The binder covers a patch of β-strands and an adjoining loop on a bacterial mannose-6-phosphate isomerase type II C-terminal domain-containing protein. The strands present isoleucines among lysine and arginine side chains, and the loop carries a phenylalanine. All structures and binding outcomes here are computed predictions, and none comes from an assay.

Target sequence: MIVNPNSRLSWQFHNRRKEIWRVYKNSVGIIRSMDNNQNEMEILNEGDIIKFQTEERHRLVGLSDIGVVAEIWIHTDFNNPSDEQDIVRLQDDYSRN

Starting antibody Fv: VH: EVQLVESGGGLVQPGGSLRLSCAASGFTLLYYAMHWVRQAPGKGLEWVASIIVFLIFTSYADSVKGRFTISADTSKNTAYLQMNSLRAEDTAVYYCARSFDLSFAYWGQGTLVTVSS VL: DIQMTQSPSSLSASVGDRVTITCRASQSIGNDLAWYQQKPGKAPKLLIYSASKLASGVPSRFSGSRSGTDFTLTISSLQPEDFATYYCQQDYTFKYTFGQGTKVEIK

A model of the two together, with the target as the first chain:
């Protein structure tokens, strides 16, 4: 994932996966909550690693520099692994459908 | 079918070194958390180290940090545990495991490491 | 580090008994707890993940639950193949820790 300065990705969650994020380049902001309310932004620095639970709302936020974050999916249902259809977007600045 | 096969165990003197291998099949190692877990004779399970290759991430138990190195070769779909400065308390069966939902869902058969004079 | 304290260390039971094993975390770990079964000379087998979810192929007589930092594995009706050692393990952090194990023996 790449986030430009002063930009942010979707406010979203997943039902059938967790995610692990590691910051590869520069610093980024994250917003996270178990409910739909967007909490205060947290700062992650280069090399930081974080885990998001299933149903945990999360958003990647660009700071002063381009942020680069790697992610992996941790499937939580043996019989029905997560996929692109397991994205529940609550808010998106780029008006994605 | 997911399979994990450990190899490289044996008898080694204290202060010696040994390299364990975990050959993986049925999945690509790159995107999964891989683990080493050991069990001393008659004792419980002890997590040793983990790797997530795609994230360039490793973690170690305090008991082995600085002496053991977990690594992987994605072209061979194989994880490794380099064990240096071995001690008698490192004597154990060493298992490799792969996560599902971060739980250790798939295990190899184990390989015995004996550290003895 | 997160310590996992398992209780009891061993128990004796008869086929058909209801067996409960407990595991306490030294801090909050949410539902990030797994249960494993291990028979002598074999690798561990995942029974329960995410505190209460059955792993693939595990009989429904096994169940897991959480109350705060206390986790319970229950075998509703013990079978001959269930005599084994059981371990809990937290996966909340990237420094995973196991409980010390509970040996379930024939009475």
């Amino acid at each position: 994932m790449i986030v430009n300065p002063n930009s942010r990705l979707s406010w979203q969650f997943h039902n059938r996966r967790k995610e692990i994020w590691r910051v590869y380049k520069n610093s980024v902001g994250i917003i996270r909550s178990m409910d739909n309310n967007q909490n205060e932004m947290e700062i992650l620095n280069e090399g930081d690693i974080i885990k998001f639970q299933t149903e945990e709302r999360h958003r990647l936020v660009g700071l002063s520099d381009i942020g680069v974050v790697a992610e992996i999916w941790i499937h939580t249902d043996f019989n029905n692994p997560s996929d692109e259809q397991d994205i529940v977007r609550l808010q998106d600045d780029y008006s994605r459908n | 079918e997911v399979q994990l096969v450990e190899s490289g165990g044996g008898l080694v003197q204290p202060g010696g070194s040994l390299r364990l291998s975990c050959a993986a099949s049925g999945f690509t190692l790159l995107y999964y958390a891989m683990h080493w877990v050991r069990q001393a004779p008659g004792k419980g399970l002890e997590w040793v180290a983990s790797i997530i290759v795609f994230l360039i991430f490793t973690s170690y138990a305090d008991s082995v940090k600085g002496r053991f190195t977990i690594s992987a070769d994605t072209s061979k779909n194989t994880a490794y545990l380099q064990m240096n400065s071995l001690r008698a308390e490192d004597t154990a069966v060493y298992y490799c495991a792969r996560s599902f939902d971060l739980s250790f869902a798939y295990w190899g058969q184990g390989t015995l490491v004996t550290v003895s004079s | 580090d997160i310590q996992m304290t398992q209780s009891p260390s061993s128990l004796s039971a008869s086929v058909g008994d209801r067996v409960t094993i407990t595991c306490r975390a030294s801090q909050s770990i949410g539902n990030d707890l797994a249960w494993y079964q291990q028979k002598p000379g074999k690798a561990p087998k995942l029974l329960i993940y995410s505190a209460s979810k059955l792993a693939s192929g595990v009989p429904s007589r096994f169940s897991g639950s959480r109350s705060g930092t206390d986790f319970t594995l229950t075998i509703s009706s013990l079978q001959p193949e269930d005599f084994a050692t059981y371990y809990c393990q937290q996966d909340y952090t990237f420094k995973y820790t196991f409980g010390q194990g509970t040996k379930v023996e024939i009475k």

Numbering is sequential along each chain, not an antibody scheme. Binder residues are labelled heavy-chain or light-chain, and unlabelled residues belong to the target. Each step edits the parent, the best design so far.

## Step 1: heavy-chain 100

The model says heavy-chain F100W greatly weakens the interface. In the parent, heavy-chain Phe100 of CDR-H3 rests against Thr76 and Phe78 in the target's loop. With tryptophan, no reliable pose emerges, possibly because the larger double ring does not fit there. The edit is dropped.

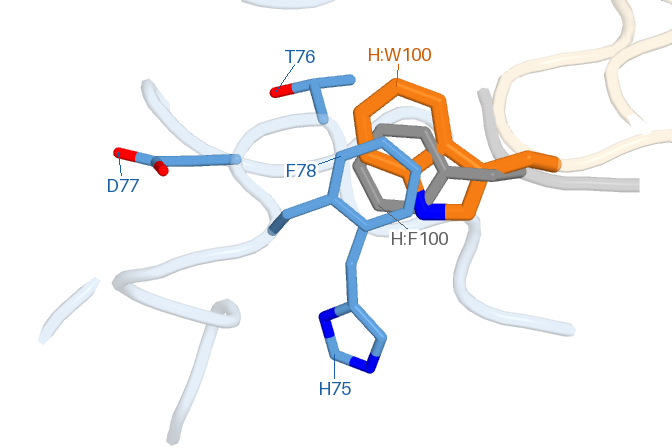
Heavy-chain F100W beside the His75 to Phe78 loop, with the old side chain gray, the new one orange and target residues blue. Throughout, dashed lines are the polar contacts of just the one model drawn; the text follows the consensus of the predictions, so the two can differ.

## Step 2: heavy-chain 56

With heavy-chain I56R, predicted recognition of the target improves. Isoleucine and arginine at this CDR-H2 position both make a backbone hydrogen bond to Arg22 and lie against Tyr24, so the contacts do not explain the gain. The edit is carried forward.

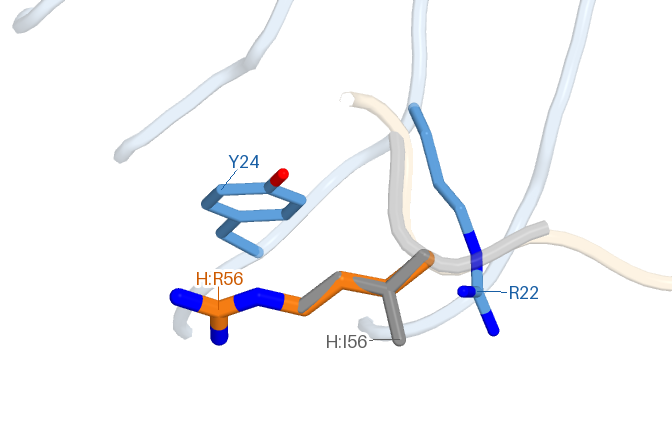
Heavy-chain I56R with Arg22 and Tyr24.

## Step 3: heavy-chain 54, light-chain 92

For heavy-chain F54N + light-chain Y92P, predicted affinity falls far below the parent's. Heavy-chain Phe54 covers Ile72 and makes a backbone hydrogen bond to Tyr24, while light-chain Tyr92 makes one to Lys51. The variant cannot be placed with confidence. Asparagine gives up a hydrophobic ring and proline constrains the CDR-L3 backbone, so either could be responsible. Neither is kept.

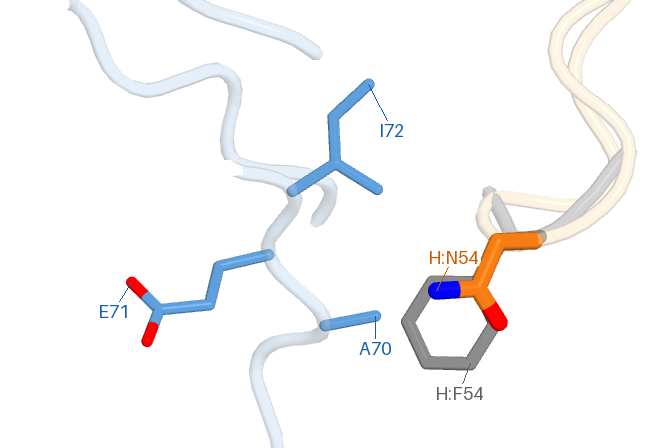
Heavy-chain F54N with Ala70, Glu71 and Ile72.

## Step 4: heavy-chain 32, light-chain 91

The model says heavy-chain Y32E + light-chain D91N strengthens the interface. Heavy-chain position 32, in CDR-H1, has no lasting target contact before or after. Light-chain Asn91 keeps the aspartate's backbone hydrogen bond to Lys51, a bond that needs no side-chain charge. The source of the gain is unclear, and both edits join the parent.

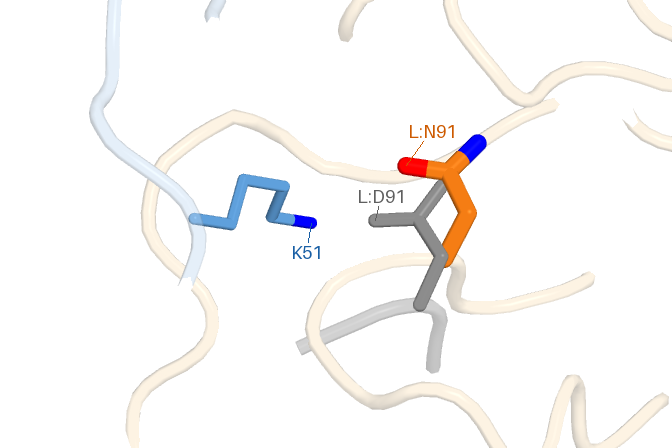
Light-chain D91N with Lys51.

## Step 5: heavy-chain 55

Should heavy-chain L55W be made, recognition is expected to deteriorate sharply. Heavy-chain Leu55 sits among Ile20, Arg22, Ala70, Glu71 and Ile72, with a backbone hydrogen bond to Arg22. The tryptophan variant has no dependable pose, which suggests that this largely hydrophobic niche cannot take a bulky, rigid ring. Leucine stays.

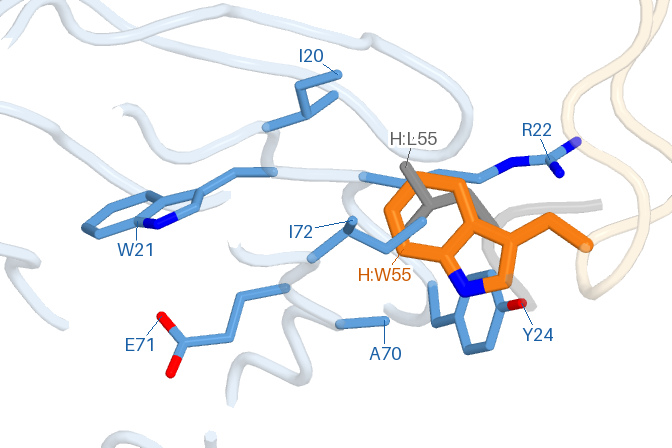
Heavy-chain L55W among Ile20, Arg22, Tyr24 and Ala70 to Ile72.

## Step 6: heavy-chain 103, light-chain 91

Predicted affinity for heavy-chain S103A + light-chain N91Y declines from the parent. Neither residue at heavy-chain position 103 holds a target contact, and light-chain Tyr91 keeps the backbone bond to Lys51. Heavy-chain Leu102 even gains contact with Ile20, so the contacts leave the decline unexplained. Both edits are discarded.

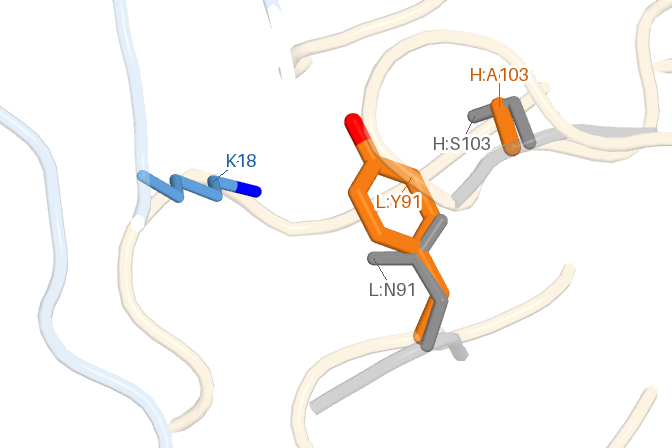
Light-chain N91Y and heavy-chain S103A, shown with Lys18.

## Step 7: heavy-chain 33, light-chain 30

The model says heavy-chain A33V + light-chain G30L strengthens the interface. Neither original residue engages the target. Heavy-chain Val33 now grazes Ile72 and Ile74, light-chain Leu30 leans on Gln53, and heavy-chain Ile52 reaches Ile20. The added nonpolar contact plausibly outweighs two losses at Tyr24: the backbone bond from heavy-chain Phe54 and the packing of heavy-chain Arg56. Both edits are carried forward.

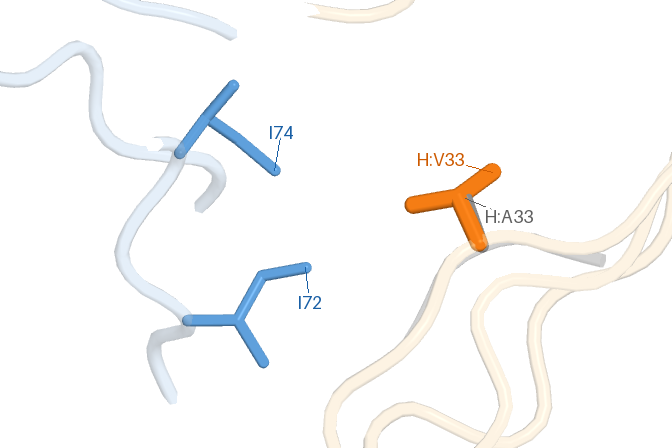
Heavy-chain A33V with Ile72 and Ile74.

## Step 8: heavy-chain 54 and 55

With heavy-chain F54M + L55V, recognition is predicted to deteriorate. Heavy-chain Met54 loses the phenylalanine's contact with Ile72. Heavy-chain Val55 holds on to Arg22 and Ile72 but lacks the leucine's contacts with Ile20, Tyr24, Ala70 and Glu71. Heavy-chain Arg56 also loses its backbone bond to Arg22. CDR-H2 appears to fill the strand surface less well, though the blame cannot be divided. The parent stands.

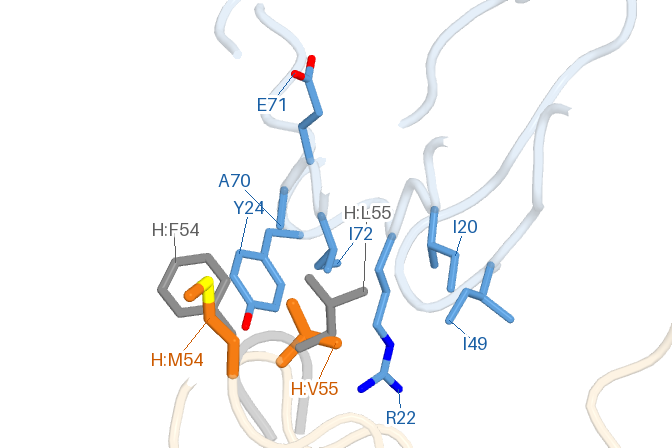
Heavy-chain L55V and F54M with nearby target residues, including Ile20, Arg22 and Ile72.

## Step 9: light-chain 49 and 92

Light-chain Y49W + Y92D shows little departure from the parent in predicted affinity. In this parent, the framework residue light-chain Tyr49 only brushes Thr76, and tryptophan makes no lasting contact. Light-chain Asp92 preserves the backbone bond to Lys51, which evidently needs no ring. Heavy-chain Phe100 loses His75 and Asp77, and heavy-chain Asp101 loses Thr76, at no clear cost. The edits are not adopted.

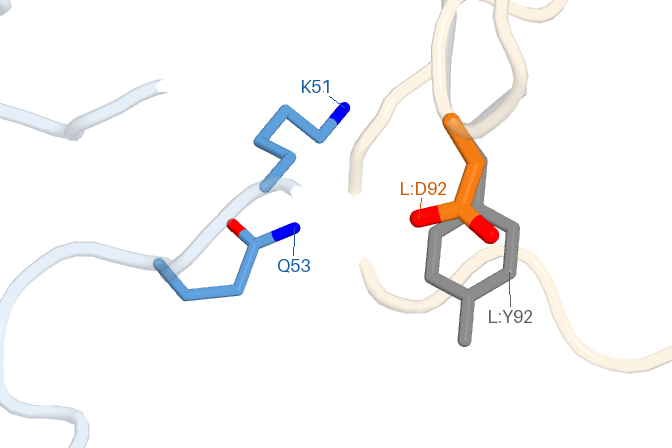
Light-chain Y92D with Lys51 and Gln53.

## Step 10: heavy-chain 31 and 54, light-chain 51 and 55

The model says heavy-chain Y31R + F54Y with light-chain A51G + A55L strengthens the interface. Heavy-chain Tyr54 keeps a ring on Ile72 and regains the backbone bond to Tyr24. Heavy-chain Arg31 just reaches Glu71, where the tyrosine had no steady contact. Light-chain position 51 stays off the target.

In CDR-L2, light-chain Leu55 meets Phe78, which alanine did not. Light-chain Ser56 also settles against Phe78, and light-chain Lys53 bonds to the Thr76 backbone. Better enclosure of the loop's phenylalanine may contribute, but no edit is isolated. All four are carried forward.

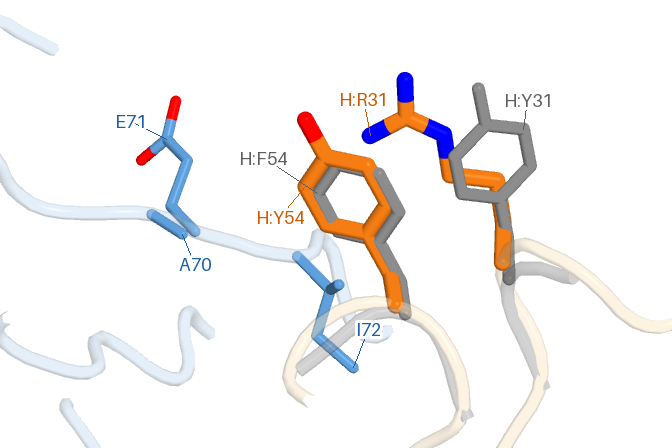
Heavy-chain F54Y and Y31R with Ala70, Glu71 and Ile72.

## Step 11: heavy-chain 101, light-chain 49, 56 and 92

Should heavy-chain D101M and light-chain Y49V + S56N + Y92N be made, recognition is expected to deteriorate severely. Heavy-chain Met101 still touches Thr76 but cannot replace the aspartate's salt bridge to Lys18. Light-chain Val49 loses the tyrosine's packing on Phe78 and its hydrogen bond to that residue's backbone. Heavy-chain Phe100 also lets go of His75, Thr76 and Asp77.

Light-chain Asn56 and Asn92 retain the contacts with Phe78 and Lys51, respectively. The lost charge pair and looser hold on the loop are therefore the likelier causes. The set is dropped.

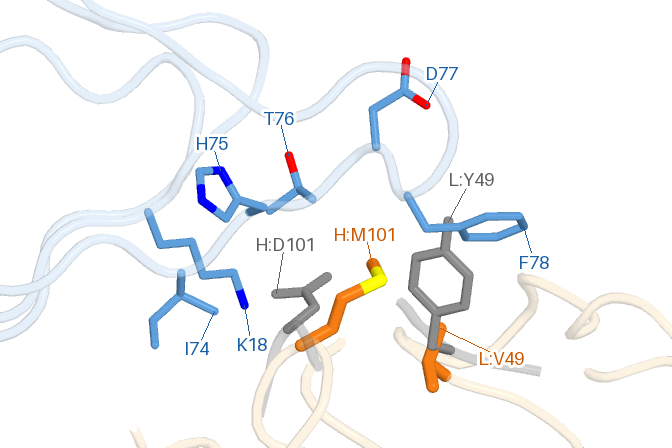
Heavy-chain D101M and light-chain Y49V with Lys18 and Ile74 to Phe78.

## Step 12: heavy-chain 52 and 100, light-chain 53 and 94

For heavy-chain I52L + F100Q with light-chain K53S + F94E, predicted affinity drops steeply. Heavy-chain Leu52 still meets Ile20 and Ile72, but heavy-chain Gln100 touches only Phe78, where the ring spanned His75 to Phe78. Light-chain Ser53 loses the bond to the Thr76 backbone, and light-chain Glu94 gives up the packing on Ile20 and Ile49. Heavy-chain Asp101 gains Phe78 as light-chain Ser56 loses it. Trading two hydrophobic rings for polar side chains is a likely, though unisolated, cause. None of the edits is kept.

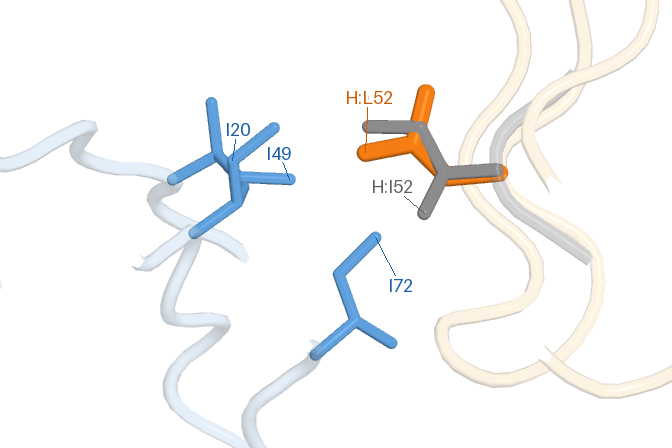
Heavy-chain I52L with Ile20, Ile49 and Ile72.

## Step 13: heavy-chain 100, light-chain 91

The model says heavy-chain F100Y + light-chain N91Y weakens the interface. Heavy-chain Tyr100 still lies on His75, Thr76 and Phe78, trading packing on Asp77 for hydrogen bonds to the Asp77 and Phe78 backbone. Light-chain Tyr91 keeps its bond to Lys51, heavy-chain Leu102 gains Ile20, and light-chain Ser56 loses Phe78. The contacts give no clear cause. Light-chain N91Y also features in the decline at step 6, making it a suspect, but it is not tested alone. The parent stands.

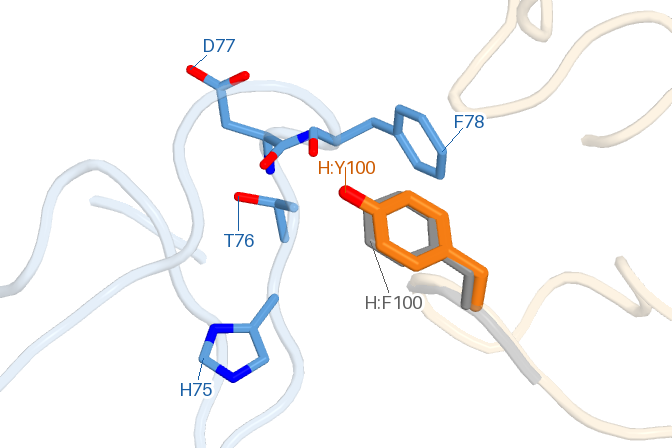
Heavy-chain F100Y with the His75 to Phe78 loop.

## Step 14: heavy-chain 57, light-chain 56

With heavy-chain F57L + light-chain S56P, predicted recognition deteriorates. Heavy-chain Phe57 spans Arg22 and Ile49, while leucine reaches only Ile49. Light-chain Pro56 touches Phe78 as serine does. Losing an aromatic face against the arginine may be the cost, although proline could also strain CDR-L2. Both edits are discarded.

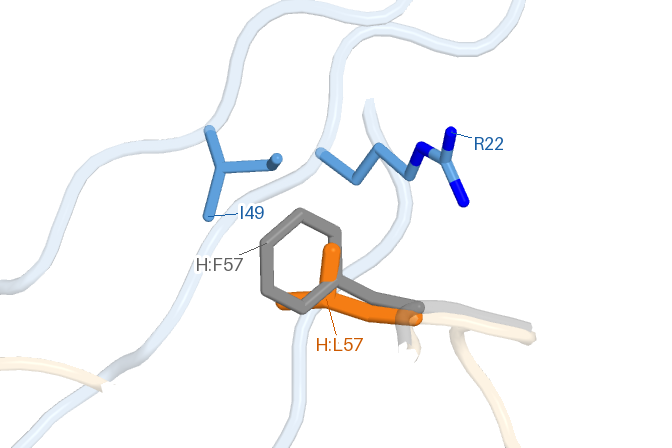
Heavy-chain F57L with Arg22 and Ile49.

## Step 15: light-chain 55 and 91

Predicted affinity for light-chain L55I + N91V stays close to the parent's. Light-chain Ile55 meets Phe78 as leucine does, and light-chain Val91 keeps the backbone bond to Lys51. Both positions appear to tolerate these similarly sized replacements. With no clear gain, the parent is retained.

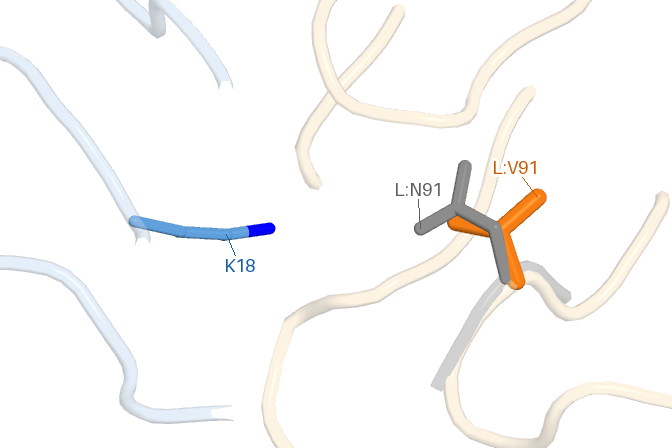
Light-chain N91V, shown with Lys18.

## Step 16: heavy-chain 55 and 102

The model says heavy-chain L55V + L102Y greatly weakens the interface. In the parent, heavy-chain Leu55 fills the niche between Ile20 and Ile72, and heavy-chain Leu102 lies on Lys51 and Ile74. The variant yields no trustworthy pose. Valine may underfill its site, as in step 8, while tyrosine may crowd the other. Neither edit is kept.

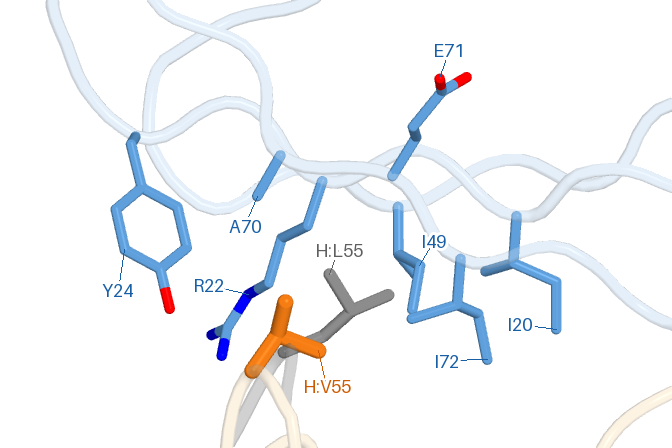
Heavy-chain L55V laid onto the parent's pose, with target residues including Ile20, Arg22 and Ile72.

## The resulting design

The best design comes from step 10. It carries heavy-chain Y31R + Y32E + A33V + F54Y + I56R and light-chain G30L + A51G + A55L + D91N. Its predicted binding is far better than the starting design's, and its interface is modelled with confidence.

Final sequence: VH: EVQLVESGGGLVQPGGSLRLSCAASGFTLLREVMHWVRQAPGKGLEWVASIIVYLRFTSYADSVKGRFTISADTSKNTAYLQMNSLRAEDTAVYYCARSFDLSFAYWGQGTLVTVSS VL: DIQMTQSPSSLSASVGDRVTITCRASQSILNDLAWYQQKPGKAPKLLIYSGSKLLSGVPSRFSGSRSGTDFTLTISSLQPEDFATYYCQQNYTFKYTFGQGTKVEIK

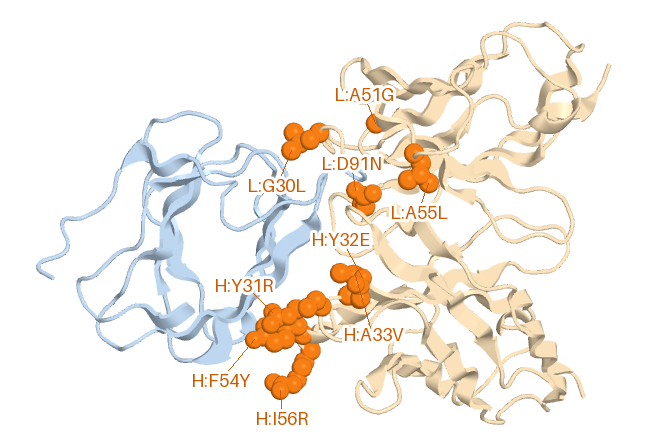
The whole final complex, with the target pale blue, the binder pale orange and side chains that differ from the start as orange spheres.

## What the target wants

On the strands, the predictions favor well-fitted hydrophobic side chains around Ile20, Ile49, Ile72 and Ile74. That means leucine at heavy-chain 55 and aromatic rings at heavy-chain 54 and 57, supported by heavy-chain Ile52 and Leu102 and light-chain Phe94. Arginine is preferred to isoleucine at heavy-chain 56, for no evident reason.

At the Thr76 to Phe78 loop, they favor heavy-chain Phe100, an aliphatic residue at light-chain 55, and light-chain Tyr49 and Lys53 bonding to the target's backbone. Lys18 and Lys51 pair with acids: heavy-chain Asp101 for Lys18, and the unedited light-chain Asp32 for both. Light-chain 91 and 92 bind Lys51 through backbone hydrogen bonds and allow more side-chain variety.

The clearest edits to avoid are tryptophans at heavy-chain 55 and 100, each predicted to be very damaging alone. Combined edits also argue, less directly, against valine at heavy-chain 55, tyrosine at light-chain 91, proline at light-chain 92, removing the acid at heavy-chain 101, and replacing the interface phenylalanines with nonaromatic side chains.